Reshaping a minibinder against an Aeromonas nuclease domain

The surface we are covering combines a largely hydrophobic helix face with the exposed edge of a β-strand. It belongs to a dsDNA nuclease domain-containing protein from Aeromonas salmonicida. Our 75-residue binder lays its second strand along that edge and its two helices over the helix face. All structures and binding effects here are computed and would need confirming by experiment.

Here is the target: MESNDSGGVAAKHGFLFQDCVAAYHVTRMLRDKTIRSIRCEVTDDIDILSDGCIDFVQVKSTEKTRWNISDIANDSKGVNNKKIPCSSILHKSMQCESGAGLSRRYLIVTEDKVNKTLEYLTVSPTARVGKLGRQELIDDLNKRTKNYQTLSGVSVADWVDAATWKVFVVFN

And here is the starting binder: MPALKVKAKVRKDKNGKDKYASEISLSSDFSISDAESIKEFVKLFELILFGRRSEEYKKKLKKIFLKFVNESLSE

Folding the sequences together gives this model.
Amino acid sequence: MESNDSGGVAAKHGFLFQDCVAAYHVTRMLRDKTIRSIRCEVTDDIDILSDGCIDFVQVKSTEKTRWNISDIANDSKGVNNKKIPCSSILHKSMQCESGAGLSRRYLIVTEDKVNKTLEYLTVSPTARVGKLGRQELIDDLNKRTKNYQTLSGVSVADWVDAATWKVFVVFN
Amino acid sequence: MPALKVKAKVRKDKNGKDKYASEISLSSDFSISDAESIKEFVKLFELILFGRRSEEYKKKLKKIFLKFVNESLSE
Repeated sequence: MESNDSGGVAAKHGFLFQDCVAAYHVTRMLRDKTIRSIRCEVTDDIDILSDGCIDFVQVKSTEKTRWNISDIANDSKGVNNKKIPCSSILHKSMQCESGAGLSRRYLIVTEDKVNKTLEYLTVSPTARVGKLGRQELIDDLNKRTKNYQTLSGVSVADWVDAATWKVFVVFN
Repeated sequence: MPALKVKAKVRKDKNGKDKYASEISLSSDFSISDAESIKEFVKLFELILFGRRSEEYKKKLKKIFLKFVNESLSE
């Protein structure tokens, strides 16, 4: 039987990118004493636990040239080529609810840039005062997800206000 | 009590395939003031997060990790 670290070229690239993102955040611990732990494959792809906060990190390595809003809002297809309800990147991110009592933040990390439909997310939440595009993004995501809300009450608006998109260039 | 703690756990996903969960934690009194602490940090990270990978994969990831460490320390 093949070992865990052998597989196709696409699968190995995805593992390498995610491991690089995790490694980067581990090295942040050297200078940022508020970061207490980095967890891999526990709740989200990577969880970053800090004083008072938890960041749920989805790492996406794909052959896309640019990410768009449908890429994060559309549900995945199962083995029968039928959509799996509430399986999109957005749904999975919103459903990360561990860390009671901590402020929850969401991070999407990709190799490739986003198009205009996602540009609002690339601005840090603390720098968004006066920036246009918030309500348009929320409205579009609500339309695509039929106003999805998690069982604990997290709305798309809550997610947008706590989410950041980072383009992370490791290779080259 | 060690300032740096690393845990690893193997889980099964719903298809029966191995899923590797890991955690790296630092105590609040952790310090990077000496070279031995940095070497220990790098070694523990390599052993826990990368131990399941082929040697070729680990060499590539180690080079990238050391680049991040050097960038972090030069800031």

Each variant is built on the best design so far, which we call the reference, and compared with it. Changes always refer to binder residues.

1. We begin with S22E/F30V/K60V. Binder S22 pairs its backbone with target C40, loop residue F30 touches target L30, and K60, in the second helix, has no steady partner. The predicted binding outlook is negative. E22 keeps the pairing and touches target V42, and V60 reaches target V9 and L16, but V30 leaves target L30 and binder K19 leaves target E41. Those losses may outweigh the gains.

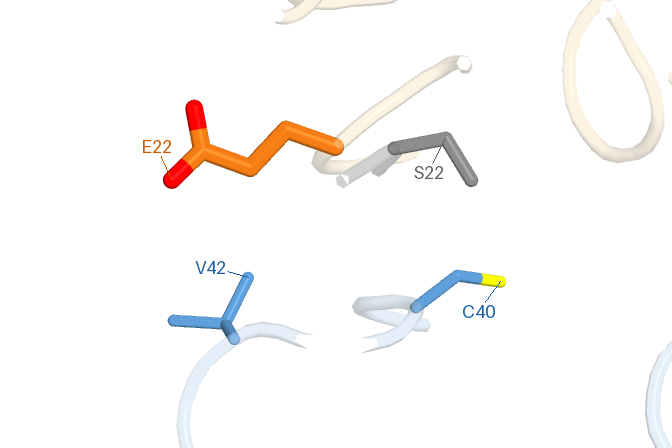
S22E beside target C40 and V42, with the old side chain gray, the new one orange and target residues blue. Each close-up shows one of several predicted models, with close polar atoms joined by dashes; a bond that most other predictions lack is treated as absent in the text.

2. Next comes L26K/F65K. Strand residue L26 touches target M29 and pairs with the backbone of target R36, while F65, in the second helix, covers target A23 and T27. Predicted engagement wanes sharply, and no reliable pose emerges. Burying charges where hydrophobic side chains sat is probably costly, though we cannot apportion the blame.

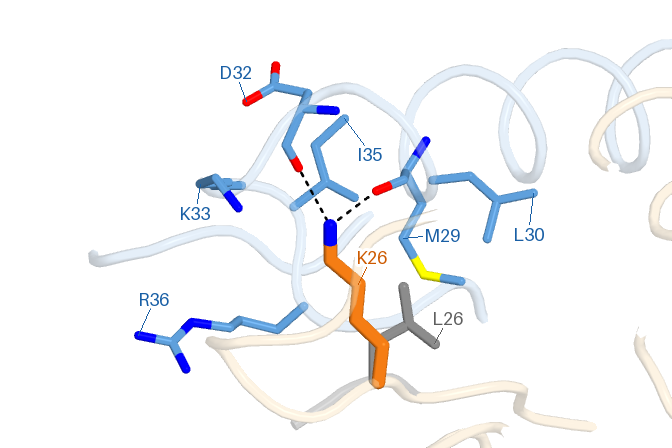
L26K near target M29, L30 and R36.

3. S54D alters a residue in the loop between the binder's helices that has no steady target contact. The modelled complex appears more stable, and this becomes the reference. D54 forms a salt bridge with target K12, and binder R52 gains one with target D19. Complementary charges at the rim are the likely benefit.

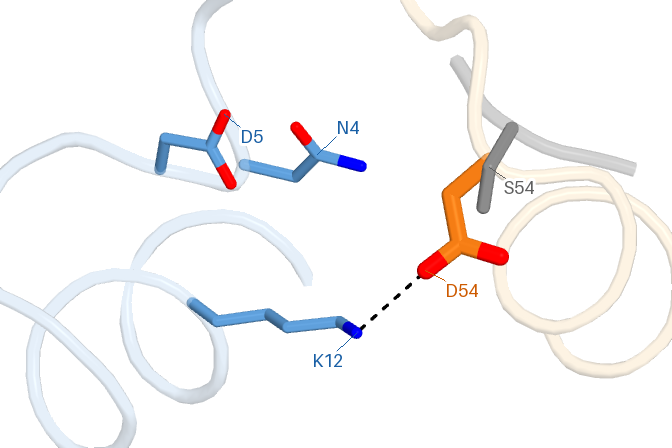
S54D with target N4, D5 and K12.

4. Now take E23K/F30S. Strand residue E23 hydrogen-bonds to target S37 and lies against target R39, while F30 contacts target L30 and K33. The computed outlook is strongly negative. S30 has no steady partner, K23 only grazes target C40, E41 and V42, and the strand slips register, pairing binder I24 with target C40 instead of I38. Repulsion from target R39 and a lost hydrophobic anchor could both contribute.

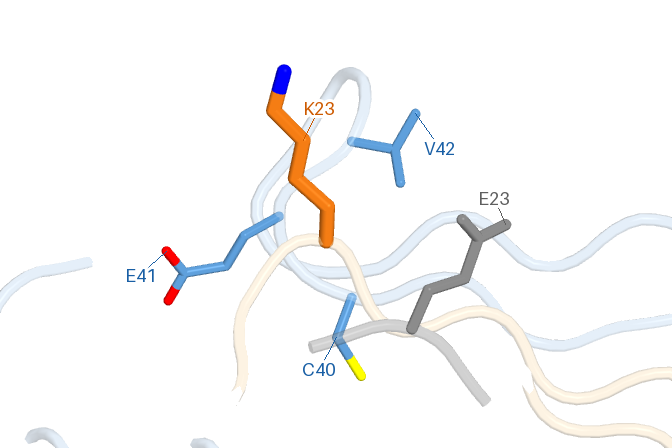
E23K near target C40, E41 and V42, with the old binder laid onto the new pose.

5. E23L/L26G changes two strand residues: E23, beside target S37 and R39, and L26, against target M29. Modelled engagement falls steeply, leaving no trustworthy pose. Leucine cannot make the glutamate's hydrogen bond, and glycine offers no side chain and tends to destabilize strands, so either could be responsible.

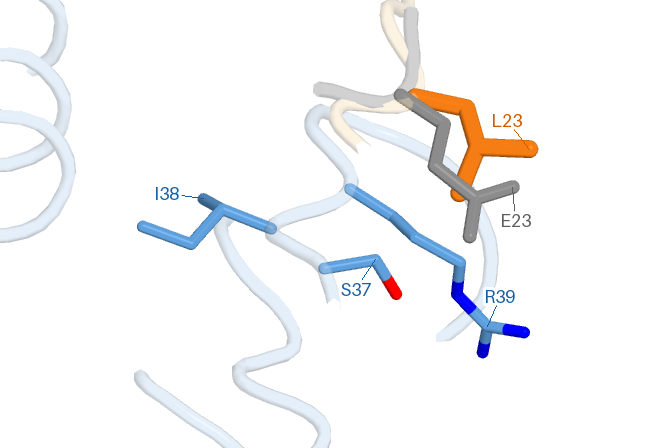
E23L with target S37, I38 and R39.

6. F45L shrinks a residue in the first helix that touches target A23. The predicted complex looks less stable than the reference. L45 meets target V26 instead, while binder F41 loses V26 and binder I32 loses target R31. In these surroundings, the smaller side chain seems to unsettle its neighbours.

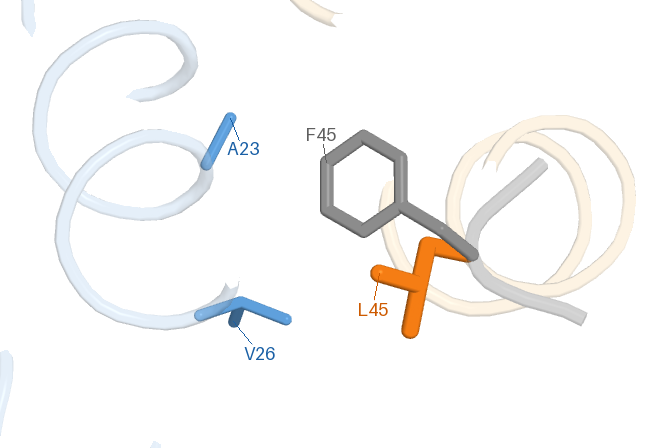
F45L with target A23 and V26.

7. In S22L/S33E/S72R, S22 pairs with target C40, loop residue S33 has no steady contact, and S72, late in the second helix, hydrogen-bonds to target T27 and R31. The predicted outlook is positive, and we carry all three forward. L22 keeps the pairing and E33 stays free. R72 retains the R31 bond and lies along target T27, L30 and R31, while binder E75 gains a backbone bond to R31. Arginine's long aliphatic stem plausibly helps, but its effect is not isolated.

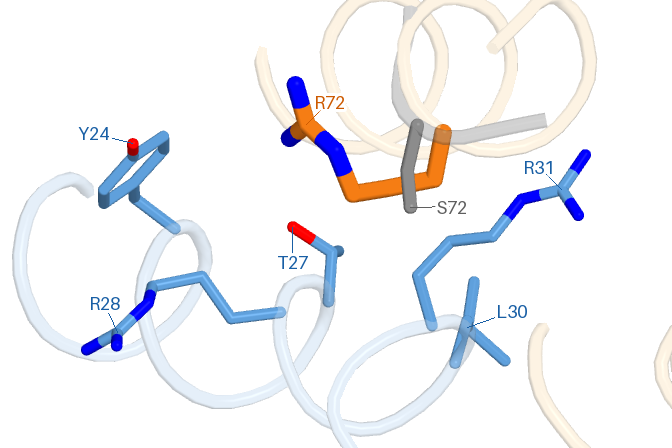
S72R with target T27, L30 and R31.

8. F41L/F45L trims two rings in the first helix, F41 over target V26, T27 and L30, and F45 over target A23 and V26. Computed engagement wanes. L41 keeps only target L30, and L45 has no steady contact. Shrinking both together probably leaves this patch underfilled.

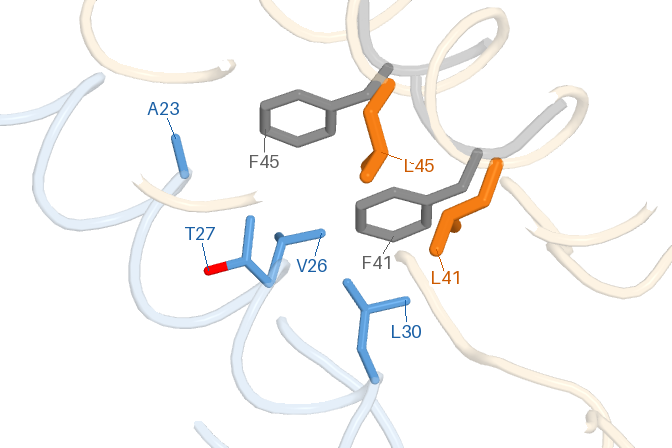
F41L/F45L with target A23, V26, T27 and L30.

9. R11K/I24M involves both binder strands. R11 hydrogen-bonds to the backbone of target E41 and V42, while I24 touches target V26 and pairs with target I38. The modelled complex appears more stable, giving us a new reference. K11 keeps only the E41 bond, and M24 has the same partners as before. Flexible methionine may fit better, but the contacts alone do not explain the gain.

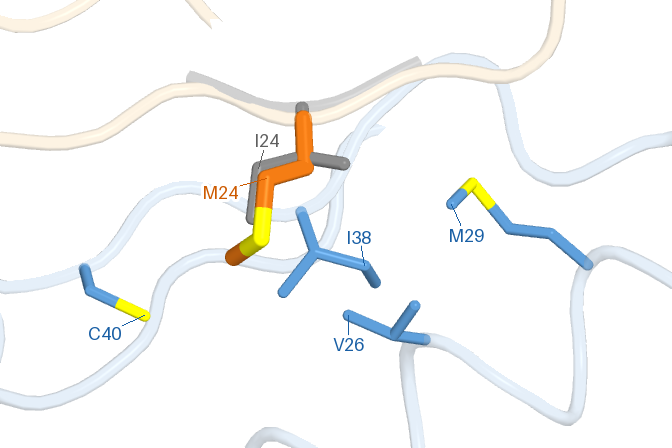
I24M with target V26, M29, I38 and C40.

10. L22V/M24T puts β-branched residues into the pairing strand, where L22 bonds to target C40 and M24 bonds to target I38 and touches target V26. The predicted outlook is negative. Both backbone pairings survive, but T24 and binder L45 lose target V26, and binder R72 approaches the like-charged target R28. Threonine is probably too short and polar to cover V26.

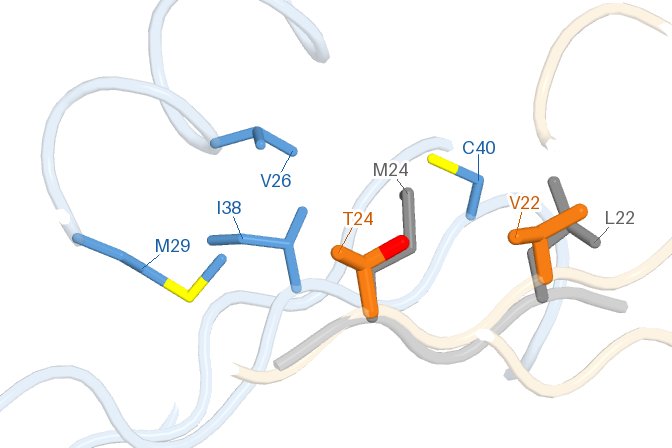
L22V/M24T with target V26, M29, I38 and C40.

11. F68I changes a residue in the second helix that spans target A23, Y24, T27 and F168. Predicted engagement drops sharply. I68 keeps Y24 and T27 but reaches neither A23 nor F168. Since this is a lone change, we can infer that the site wants a broad ring, and hydrophobicity alone is insufficient.

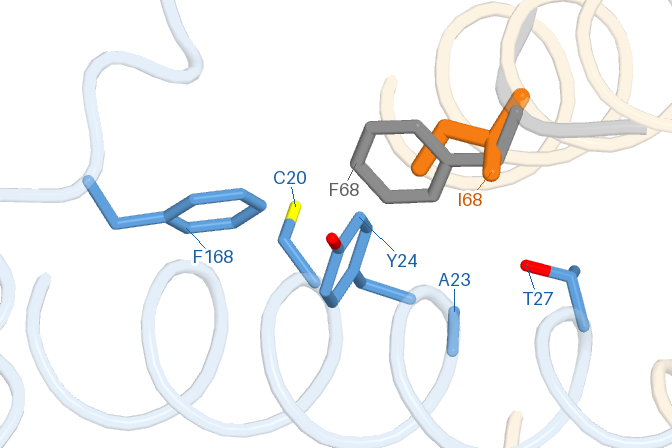
F68I with target A23, Y24, T27 and F168.

12. Consider F45L/F50A/E56K. F45 touches target A23 and V26, whereas F50 in the first helix and E56 in the second have no steady target contact. The computed complex appears more stable, and all three enter the reference. L45 holds both partners, while A50 and K56 stay free. Binder L4 now reaches target V26 and binder L49 reaches target A22 and A23, although binder Y57 loses target F15. Unlike F45L alone, this combination may let the first helix settle closer.

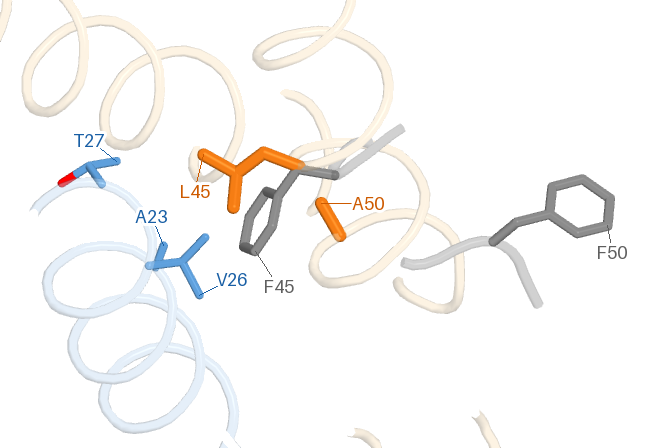
F45L/F50A with target A23, V26 and T27.

13. L73F enlarges a residue at the end of the second helix whose backbone hydrogen-bonds to target R31. The modelled outlook is strongly negative. F73 touches target T27, L30 and R31, but the backbone bond disappears. The ring may crowd the helix end, though the contacts hardly explain so large a decline.

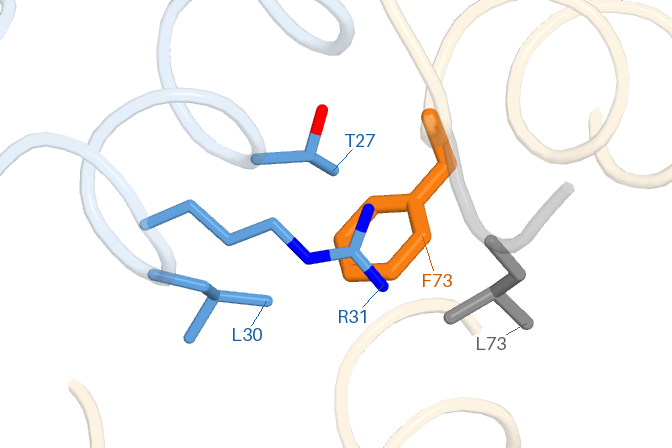
L73F near target T27, L30 and R31, with the old binder laid onto the new pose.

14. L45F restores the ring where leucine touches target A23 and V26. Predicted engagement wanes. F45 keeps those partners and binder Y57 regains target F15, but binder L4 and L49 lose their new contacts. So leucine itself contributes in this background, apparently by making room for its neighbours, even though it hurt earlier.

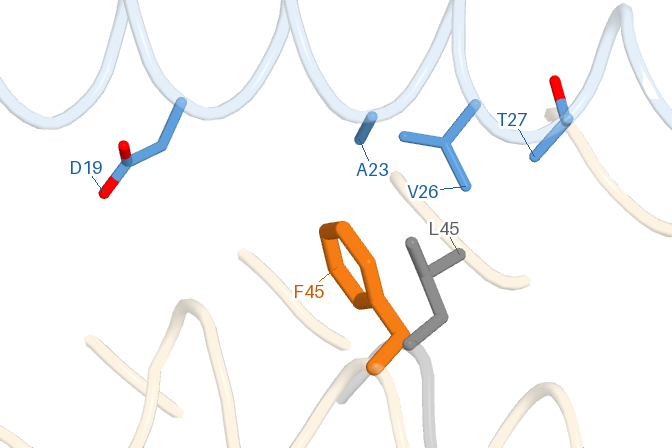
L45F with target D19, A23, V26 and T27.

15. L61T alters a residue in the second helix lying against target L16 and D19. The modelled complex appears less stable than the reference. T61 retains only L16, while binder I64 loses target C20 and V170, and binder K60 loses target F171. A short polar residue probably seats this helix less well.

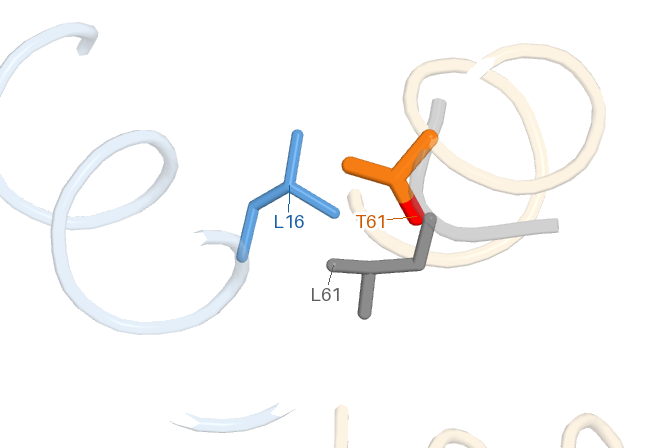
L61T beside target L16, with the old binder laid onto the new pose.

16. I32R/R72H/E75Y surrounds the end of the target helix. Loop residue I32 touches target L30 and R31, R72 lies on target T27 and L30, and both R72 and E75 make backbone bonds to target R31. The computed outlook is strongly negative, with no dependable pose. Placing arginine beside target R31 while removing a nearby acid may create repulsion, but the changes cannot be separated.

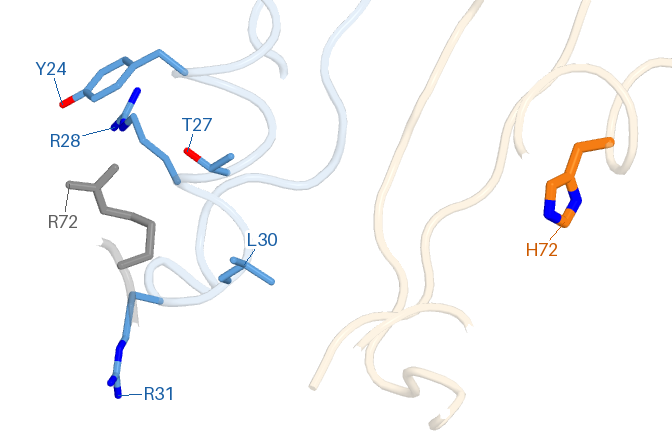
R72H near target T27, L30 and R31, with the variant laid onto the earlier design's pose.

17. L4I/M24I/L49I introduces isoleucines where strand residues L4 and M24 touch target V26, and helix residue L49 touches target A22 and A23. Predicted engagement falls steeply. I24 keeps its contacts, but I4 and I49 lose theirs, and binder L45 loses target A23 and V26. Branching near the backbone may disrupt this closely fitted cluster.

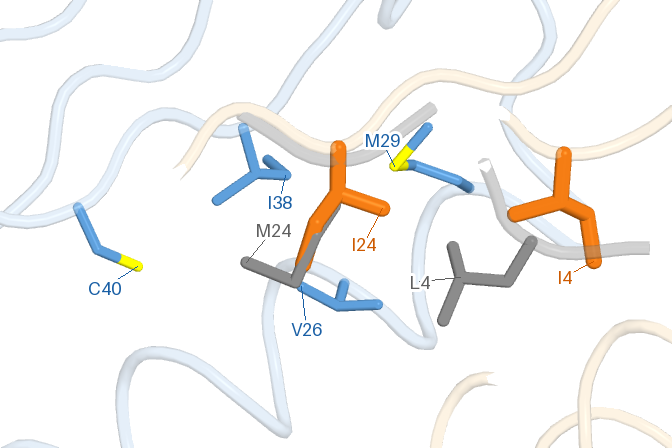
L4I/M24I with target V26, M29, I38 and C40.

The best design overall is variant 12, predicted to bind far better than the start, with a confidently modelled interface. It carries R11K/S22L/I24M/S33E/F45L/F50A/S54D/E56K/S72R.

Its sequence is: MPALKVKAKVKKDKNGKDKYALEMSLSSDFSIEDAESIKEFVKLLELILAGRRDEKYKKKLKKIFLKFVNERLSE

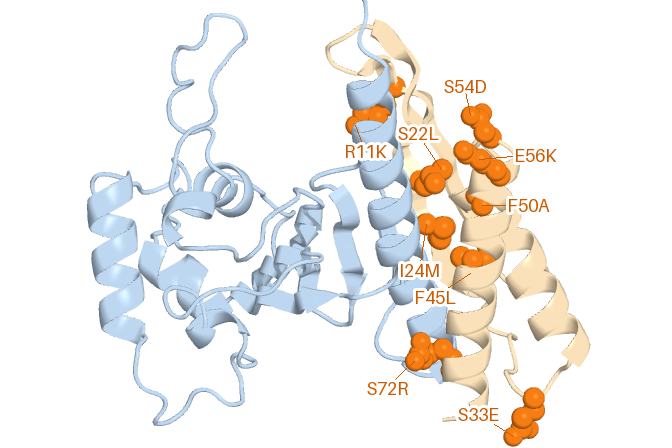
The final complex, with the target pale blue, the binder pale orange and side chains that differ from the start as orange spheres.

So what does this target want? The predictions favor a strand paired with target I38 and C40, with binder E23 beside target S37 and R39. They favor hydrophobic cover over target A23, V26, M29 and L30, supplied by binder L4, M24, L26, F30, I32, F41 and L49, with leucine at binder position 45 once A50 and K56 are present. The second helix does best with L61, I64, F65 and especially the ring of F68, then R72 and L73 bonded to target R31. At the rim, complementary charge is favored, as with binder R53 against target D19. Binder D54 also helped, although its bridge to target K12 is not steady in the final model.

The predictions argue against charged or small polar residues in the hydrophobic patch, a smaller side chain at binder position 68, and a bulky ring at binder position 73. Even conservative swaps need care, because the preferred size depends on the neighbours.